A binder at this site on the HK97 gp10 family phage protein had to cover a mixed surface: nonpolar side chains along helices, charged groups among them, and a strand running into a loop whose backbone offered hydrogen bonds. The chemical problem was to bury the oily parts without leaving polar groups short of partners. All structures and binding outcomes here were computed, and none was measured.

Target sequence: MYQIEIKGFAEFSRNLERAGGELEKKLNVAINKSISEISRNAKLKTPVRSGNLVKGYRTKYGNLEGVLANIVIYAPYVEYGTKRFSGRFYLKKGIELSMGKIESHFSKALDDVVVRISQL

The starting binder, a 92-residue minibinder with three helices: MKSLGEIEKEIEKLKKRFEEASREPGLGDANAIINMIEIEALFRFVEKVKKAGMSEEKKEFVEKEIEKEIEKNKKIVEKYEKEVEEYKKRRR

Predicted structure:
Amino acid sequence: MYQIEIKGFAEFSRNLERAGGELEKKLNVAINKSISEISRNAKLKTPVRSGNLVKGYRTKYGNLEGVLANIVIYAPYVEYGTKRFSGRFYLKKGIELSMGKIESHFSKALDDVVVRISQL
Amino acid sequence: MKSLGEIEKEIEKLKKRFEEASREPGLGDANAIINMIEIEALFRFVEKVKKAGMSEEKKEFVEKEIEKEIEKNKKIVEKYEKEVEEYKKRRR
């Protein structure tokens, strides 16, 4: 299965949870928003000739974890290419388009940690 | 025990390593971009810890957790770098 996952700061958050009770919730929001942003931008870059590839996206959310996958078996060959055609890099381009918002989501979640630790 | 300045230097090195790994086609290249973005957010977090008015005890606690996150990411980027090297050897 061709996929990416976001698990950033999961251990960090668990270790700091006693210091800030809402960090886990804020990180889950950041993960969810980041996966949604990547999914939207990747779909915009996904070749649409047959329509099957764009329909293959699936998201999965756990606690402090998000996964974006494409269940179409040939998805990685379209991403990276074959001897017959050049890679399209639709997922990579989607992530690159999302970089600023992903960073912002995580920075906002982490901004509160300093305040909460200072108050303890 | 490392200073916050030394920690920032390590984070900058990690960011460059993830960026380089993300440029090589392969299974980890897309996730290396995500890791690079997360490292940038960690760098900004360290800047805020430096400016915060927290006690020495609280600052030391946060610094230890940051170092653990750095060590985790070093292992991750090493894995990507090994995959990139293997990919290059098989592709001629």
């Amino acid at each position: 299965m061709y996929q990416i996952e976001i698990k950033g700061f999961a251990e960090f958050s668990r270790n700091l949870e006693r210091a800030g009770g809402e960090l886990e919730k804020k990180l889950n929001v950041a993960i969810n928003k980041s996966i949604s942003e990547i999914s939207r931008n990747a779909k915009l870059k996904t070749p649409v000739r047959s329509g099957n590839l764009v329909k293959g996206y699936r998201t999965k959310y756990g606690n402090l974890e998000g996964v974006l996958a494409n269940i179409v078996i040939y998805a990685p060959y379209v991403e990276y290419g074959t001897k017959r055609f050049s890679g399209r890099f639709y997922l990579k381009k989607g992530i690159e388009l999302s970089m600023g918002k992903i960073e912002s989501h995580f920075s906002k979640a982490l901004d509160d940690v300093v305040v909460r630790i200072s108050q303890l | 025990m490392k200073s916050l300045g030394e920690i920032e230097k390590e984070i900058e090195k990690l960011k460059k390593r993830f960026e380089e790994a993300s440029r090589e086609p392969g299974l980890g290249d897309a996730n290396a971009i995500i890791n690079m973005i997360e490292i940038e957010a960690l760098f900004r977090f360290v800047e805020k810890v430096k400016k915060a008015g927290m006690s020495e005890e609280k600052k030391e606690f946060v610094e230890k957790e940051i170092e653990k996150e750095i060590e985790k990411n070093k292992k991750i980027v090493e894995k990507y770098e090994k995959e990139v090297e293997e990919y290059k050897k098989r592709r001629r």

Every swap was made in the binder, and each variant was compared with the baseline, the best design up to that point.

R44Q with F61M left predicted binding about the same. In helix 2, Q44 gave up the arginine's salt bridge to target E103, while binder K48 gained hydrogen bonds to target S107. In helix 3, methionine rested on target L16 as phenylalanine had. The bridge seemed dispensable, or its loss was offset.

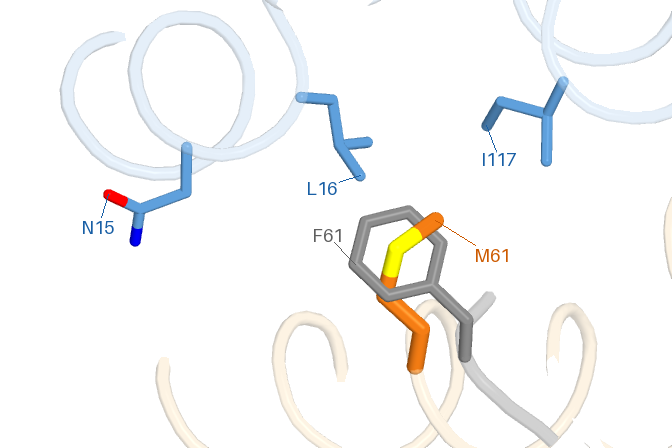
F61M beside target N15, L16 and I117, with the old side chain gray, the new one orange and target residues blue, as in all close-ups. Each close-up shows one of several predicted models, with close polar atoms joined by dashes; some don't hold up in repeat predictions, and the text doesn't count them.

R44Q with F45L was predicted to stabilize the complex and became the baseline. Q44 had no lasting contact. The smaller L45 kept target F12 and L110 but released V113 and V114, and binder N31 and E38 gained hydrogen bonds to the backbone of target Q3 and K7. Leucine may have let helix 2 seat better, though it was never tested alone.

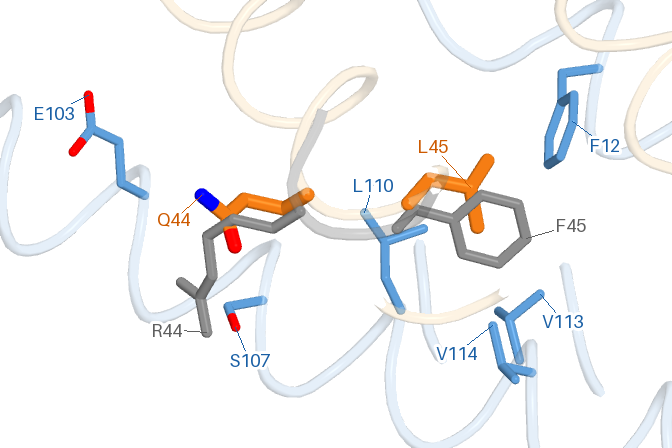
F45L and R44Q with target F12, E103, S107, L110, V113 and V114.

K48P with A52L gave a large predicted loss. K48 had hydrogen-bonded to target S107, lain against L110 and formed a salt bridge with D111; proline reached only V114. Proline also lacks the amide hydrogen a helix uses. These costs probably outweighed the contacts that L52, in the following loop, made with target V114 and V115.

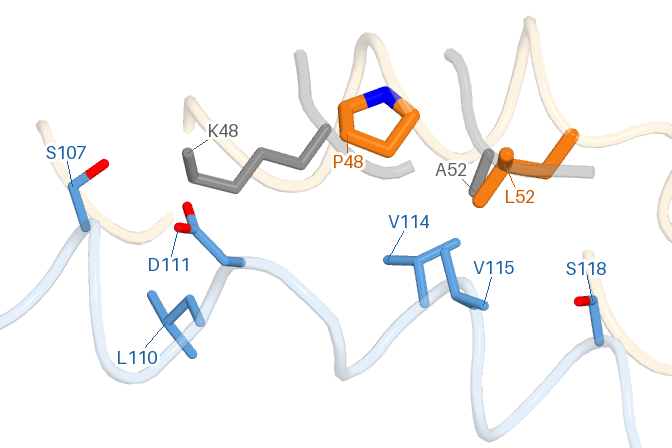
K48P and A52L with target S107, L110, D111, V114, V115 and S118.

For D29N with E38Q, both in helix 2, the predicted effect was strongly negative. N29 leaned on target K92, which the aspartate had only grazed. Q38 lost the glutamate's hydrogen bonds to the backbone of target K7 and G8. A carboxylate accepts bonds from backbone NH groups more strongly than a neutral amide does, which could explain the drop.

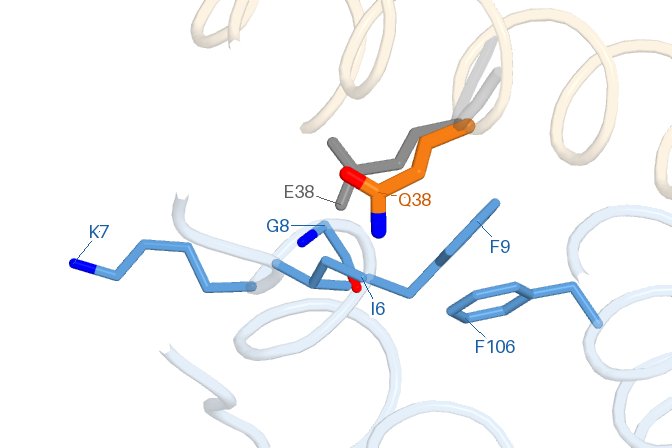
E38Q beside target I6, K7, G8, F9 and F106.

G28I with A41Y was expected to make a much weaker binder. I28, in the first loop, only brushed target Y80. In helix 2, Y41 extended the alanine's contacts with target F9 and F106 to I102 and E103, while binder S22 lost its backbone hydrogen bond to target K92. The ring may have been too bulky, or the loop may have needed glycine's flexibility.

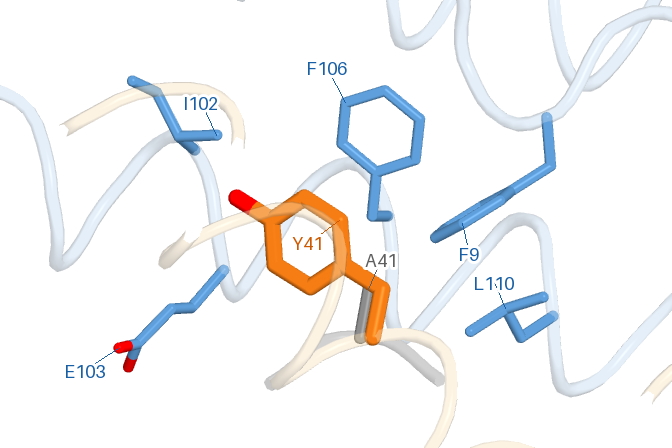
A41Y among target F9, I102, E103, F106 and L110.

A52S with E69N brought a predicted gain, and both swaps were carried forward. Serine, like alanine, scarcely met target V114 and S118. In helix 3, E69 had touched target F12 and hydrogen-bonded to its backbone; N69 bonded to the backbone of G8 instead. A short, neutral amide plausibly suited this loop, which already held binder E38 and lay near the acidic target E11.

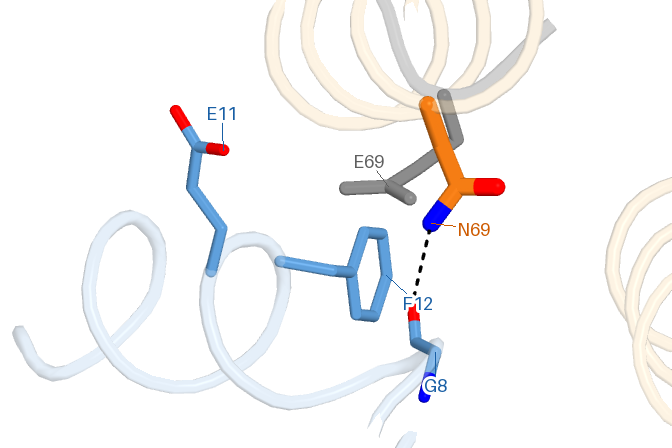
E69N near target G8, E11 and F12.

L27F with N69R was predicted to destabilize the complex severely. F27, in the first loop, merely skimmed target Y80. R69 kept the bond to target G8 and added contact with F12 and a salt bridge to E11, but binder E38 lost its bonds to target K7 and G8. The long arginine may have disturbed that arrangement at a cost the bridge could not repay.

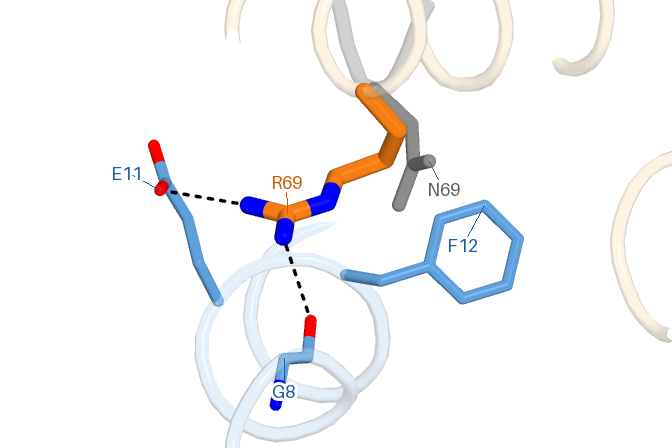
N69R with target G8, E11 and F12.

L42I with M54F produced a predicted loss. I42, in helix 2, met target F9 as leucine had, and F54, in the second loop, added target V114 to the methionine's contacts with I117 and S118. The contacts did not account for the result.

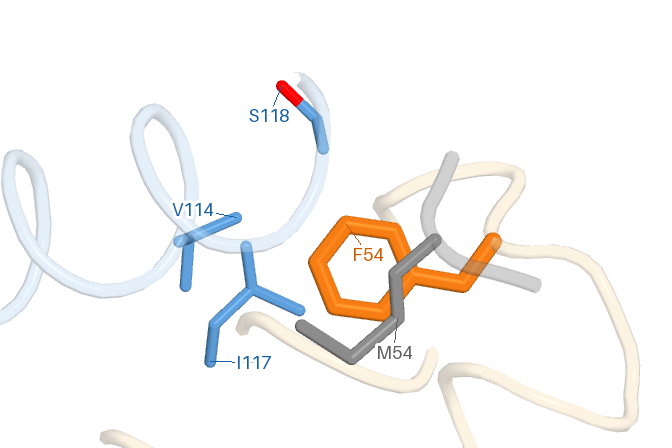
M54F beside target V114, I117 and S118.

E40D with L45I had a large negative predicted effect. D40 put its negative charge close to target E103, which the glutamate had hardly touched. I45 retained target F12 and L110, but binder L42 left target F9 and binder K48 left target S107. Charge repulsion may have contributed, as may the lower helical preference of both new residues.

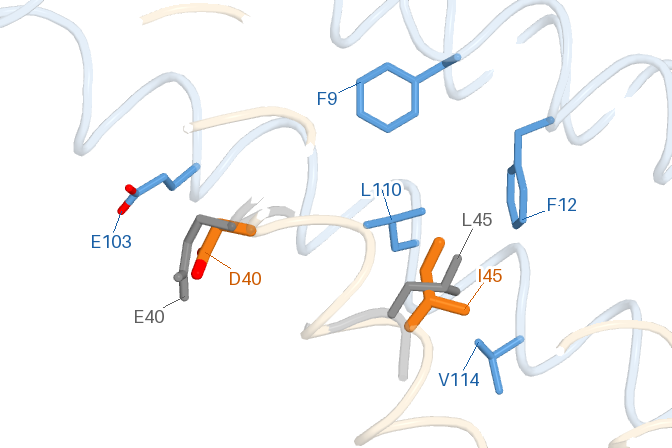
L45I and E40D with target F9, F12, E103, L110 and V114.

The variant with K48R and K58N was expected to be a weaker binder. R48 preserved the salt bridge to target D111 but lost S107 and L110. In helix 3, N58 traded the lysine's hydrogen bonds to the backbone of target S118 and L120 for bonds to R18 and the I117 backbone. Lysine's slender reach may have fitted either place better.

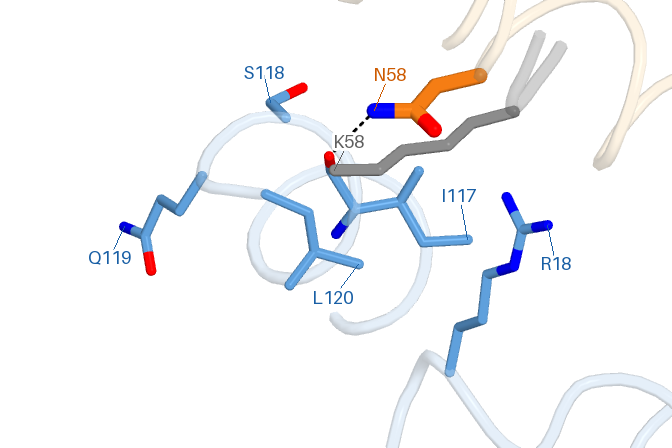
K58N with target R18, I117, S118, Q119 and L120.

With I33F and F61D the predicted effect was positive, and this variant became the baseline. In helix 2, F33 kept the isoleucine's contacts with target K92, I95 and E96 and also reached M99, whereas D61 nearly lost touch with target L16. Broader coverage of the target helix by the ring was the likelier benefit, although the swaps were not separated.

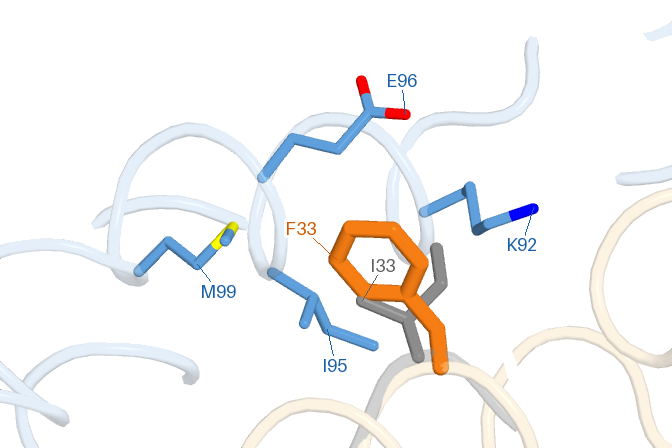
I33F against target K92, I95, E96 and M99.

G26L with E38H led to a large predicted loss. L26, in the first loop, stayed at the fringe of target Y80, as glycine had. The binder docked differently, with H38 against target L27, L64 and F106 rather than at I6, K7 and G8. Losing the carboxylate may have removed an anchor for the original placement.

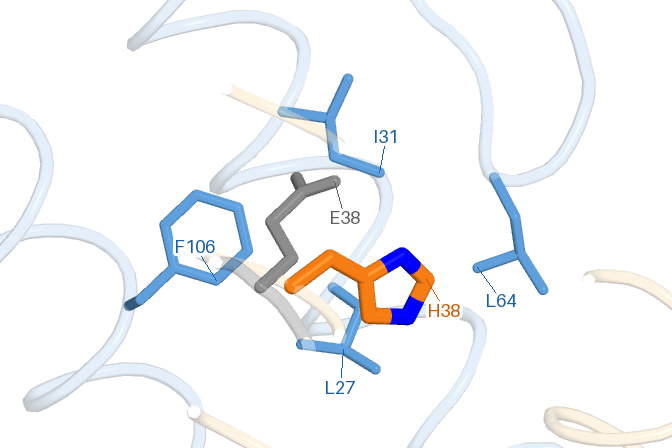
E38H with target L27, I31, L64 and F106, the old binder laid onto the new pose.

D29I with I34Q was predicted to destabilize the complex greatly. D29 had by then formed a hydrogen bond to target Y80 and a salt bridge to K92; isoleucine still touched both and added F89, but could not pair with the charge. In helix 2, Q34 bonded to the backbone of target E5 and lost I6 and I95. A polar amide probably sat poorly among those isoleucines.

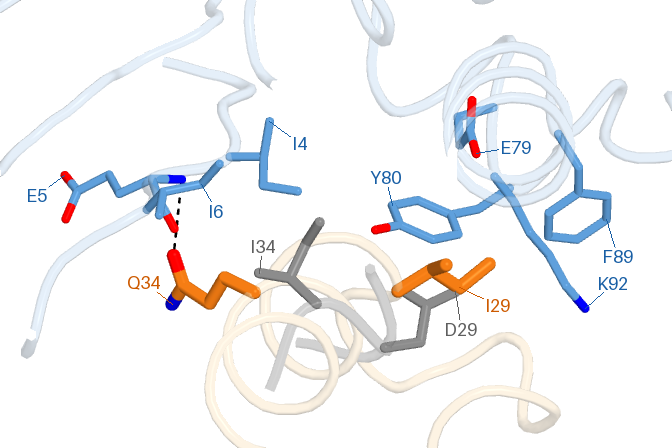
D29I and I34Q with target I4, E5, I6, E79, Y80, F89 and K92.

I34Q with I76E also gave a large predicted loss. Position 76, in helix 3, made no stable target contact as either residue. Q34 abandoned target I4, I6 and I95 for E5, and binder N31 lost its hold on the target strand. This pointed to the nonpolar cluster around position 34, though E76 could have affected the binder's own fold.

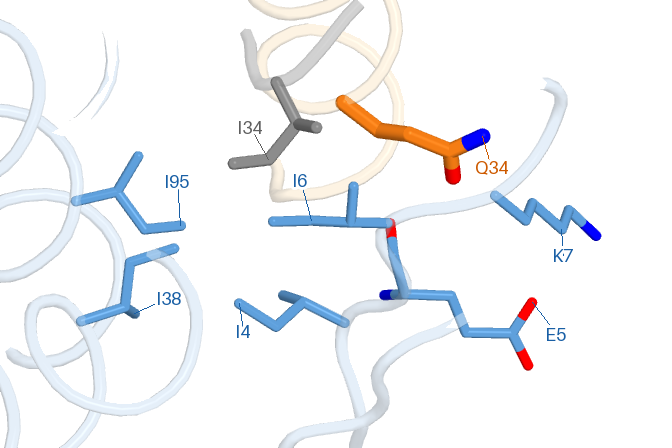
I34Q near target I4, E5, I6, K7, I38 and I95.

The predicted effect of A30G with E38H was sharply negative. Glycine thinned the alanine's already light contacts near target I4 and I95, and may have loosened helix 2. H38 lay against target F9 without the glutamate's bonds to K7 and G8. The binder shifted, and its D29 lost the salt bridge to target K92.

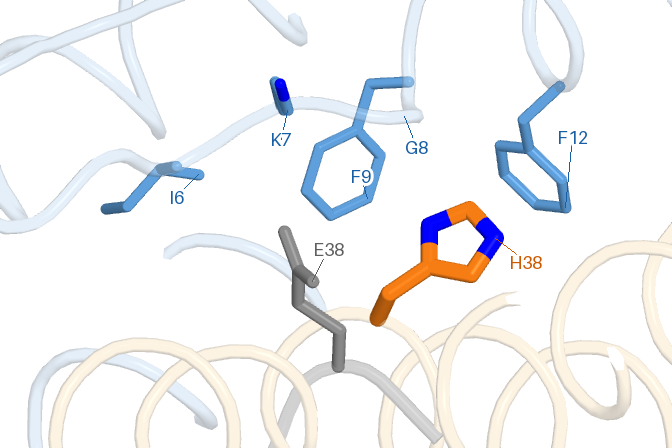
E38H with target I6, K7, G8, F9 and F12.

K16E with D61F made no appreciable predicted difference, and the baseline stayed. Binder position 16, in helix 1, remained clear of the target. The restored F61 covered target L16 and A19 without evident benefit, suggesting that this edge of the interface contributed little.

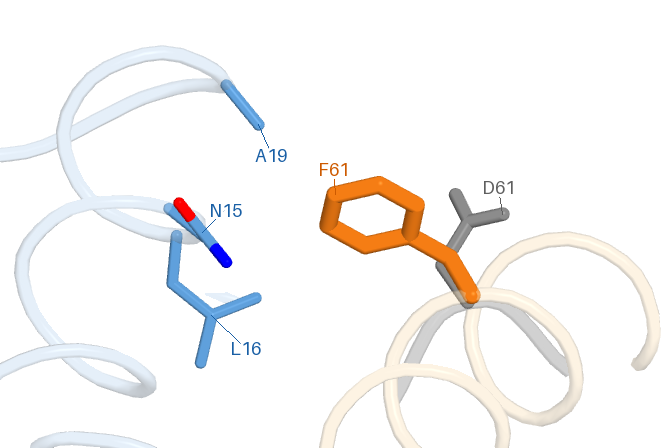
D61F beside target N15, L16 and A19.

Combining I34Q and E38H was expected to yield a far weaker binder. Q34 left target I4, I6 and I95 and bonded to the backbone of K7, while H38 touched G8 and F9 without the glutamate's hydrogen bonds. The binder slid, apparently because both its nonpolar and its polar grip on this region had changed.

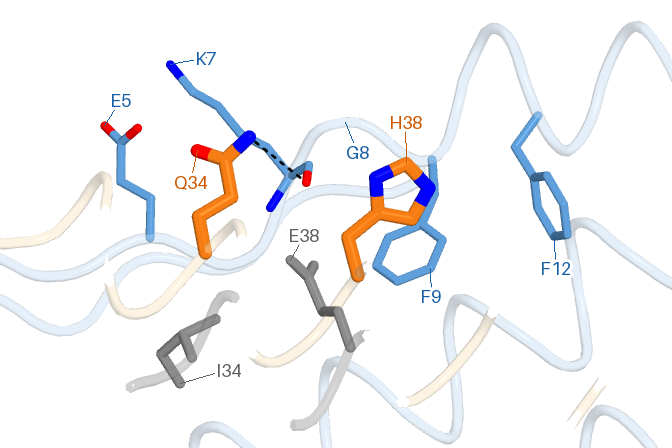
I34Q and E38H with target E5, K7, G8, F9 and F12, the old binder laid onto the new pose.

The best design overall carried I33F, R44Q, F45L, A52S, F61D and E69N. It was predicted to bind far better than the start, with a confidently modelled interface.

Final sequence: MKSLGEIEKEIEKLKKRFEEASREPGLGDANAFINMIEIEALFQLVEKVKKSGMSEEKKEDVEKEIEKNIEKNKKIVEKYEKEVEEYKKRRR

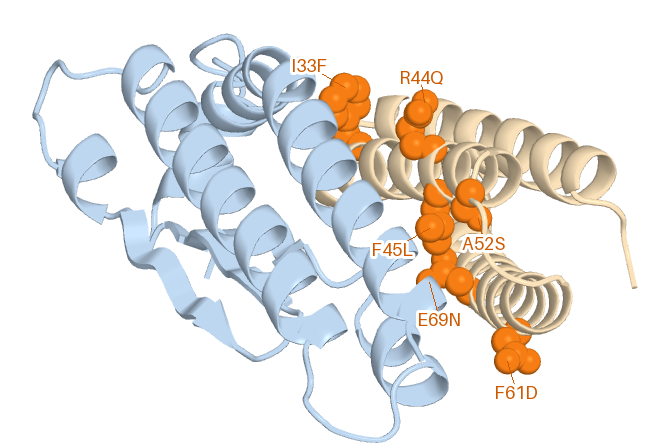
The whole final complex, with the target pale blue, the binder pale orange and side chains that differ from the start as orange spheres.

Because swaps came in pairs, the lessons for single positions were inferences. The predictions favored a nonpolar face along binder helix 2: an aromatic ring at 33 over target I95 and M99, isoleucine at 34 among target I4, I6 and I95, a small residue at 41 against target F9 and F106, and leucine at 45 on target F12 and L110. Around that face they favored specific polar partners: binder E38 and N69 at the backbone of target K7 and G8, binder D29 at target Y80 and K92, binder K48 at target S107 and D111, and binder K58 at target L120. Positions 44 and 61 appeared tolerant.

The predictions disfavored every variant that replaced E38 or put glutamine at 34, along with those bringing proline or glycine into helix 2, bulk to 41 or the first loop, arginine to 69, or aspartate close to target E103. Added contacts alone did not reliably bring a predicted gain.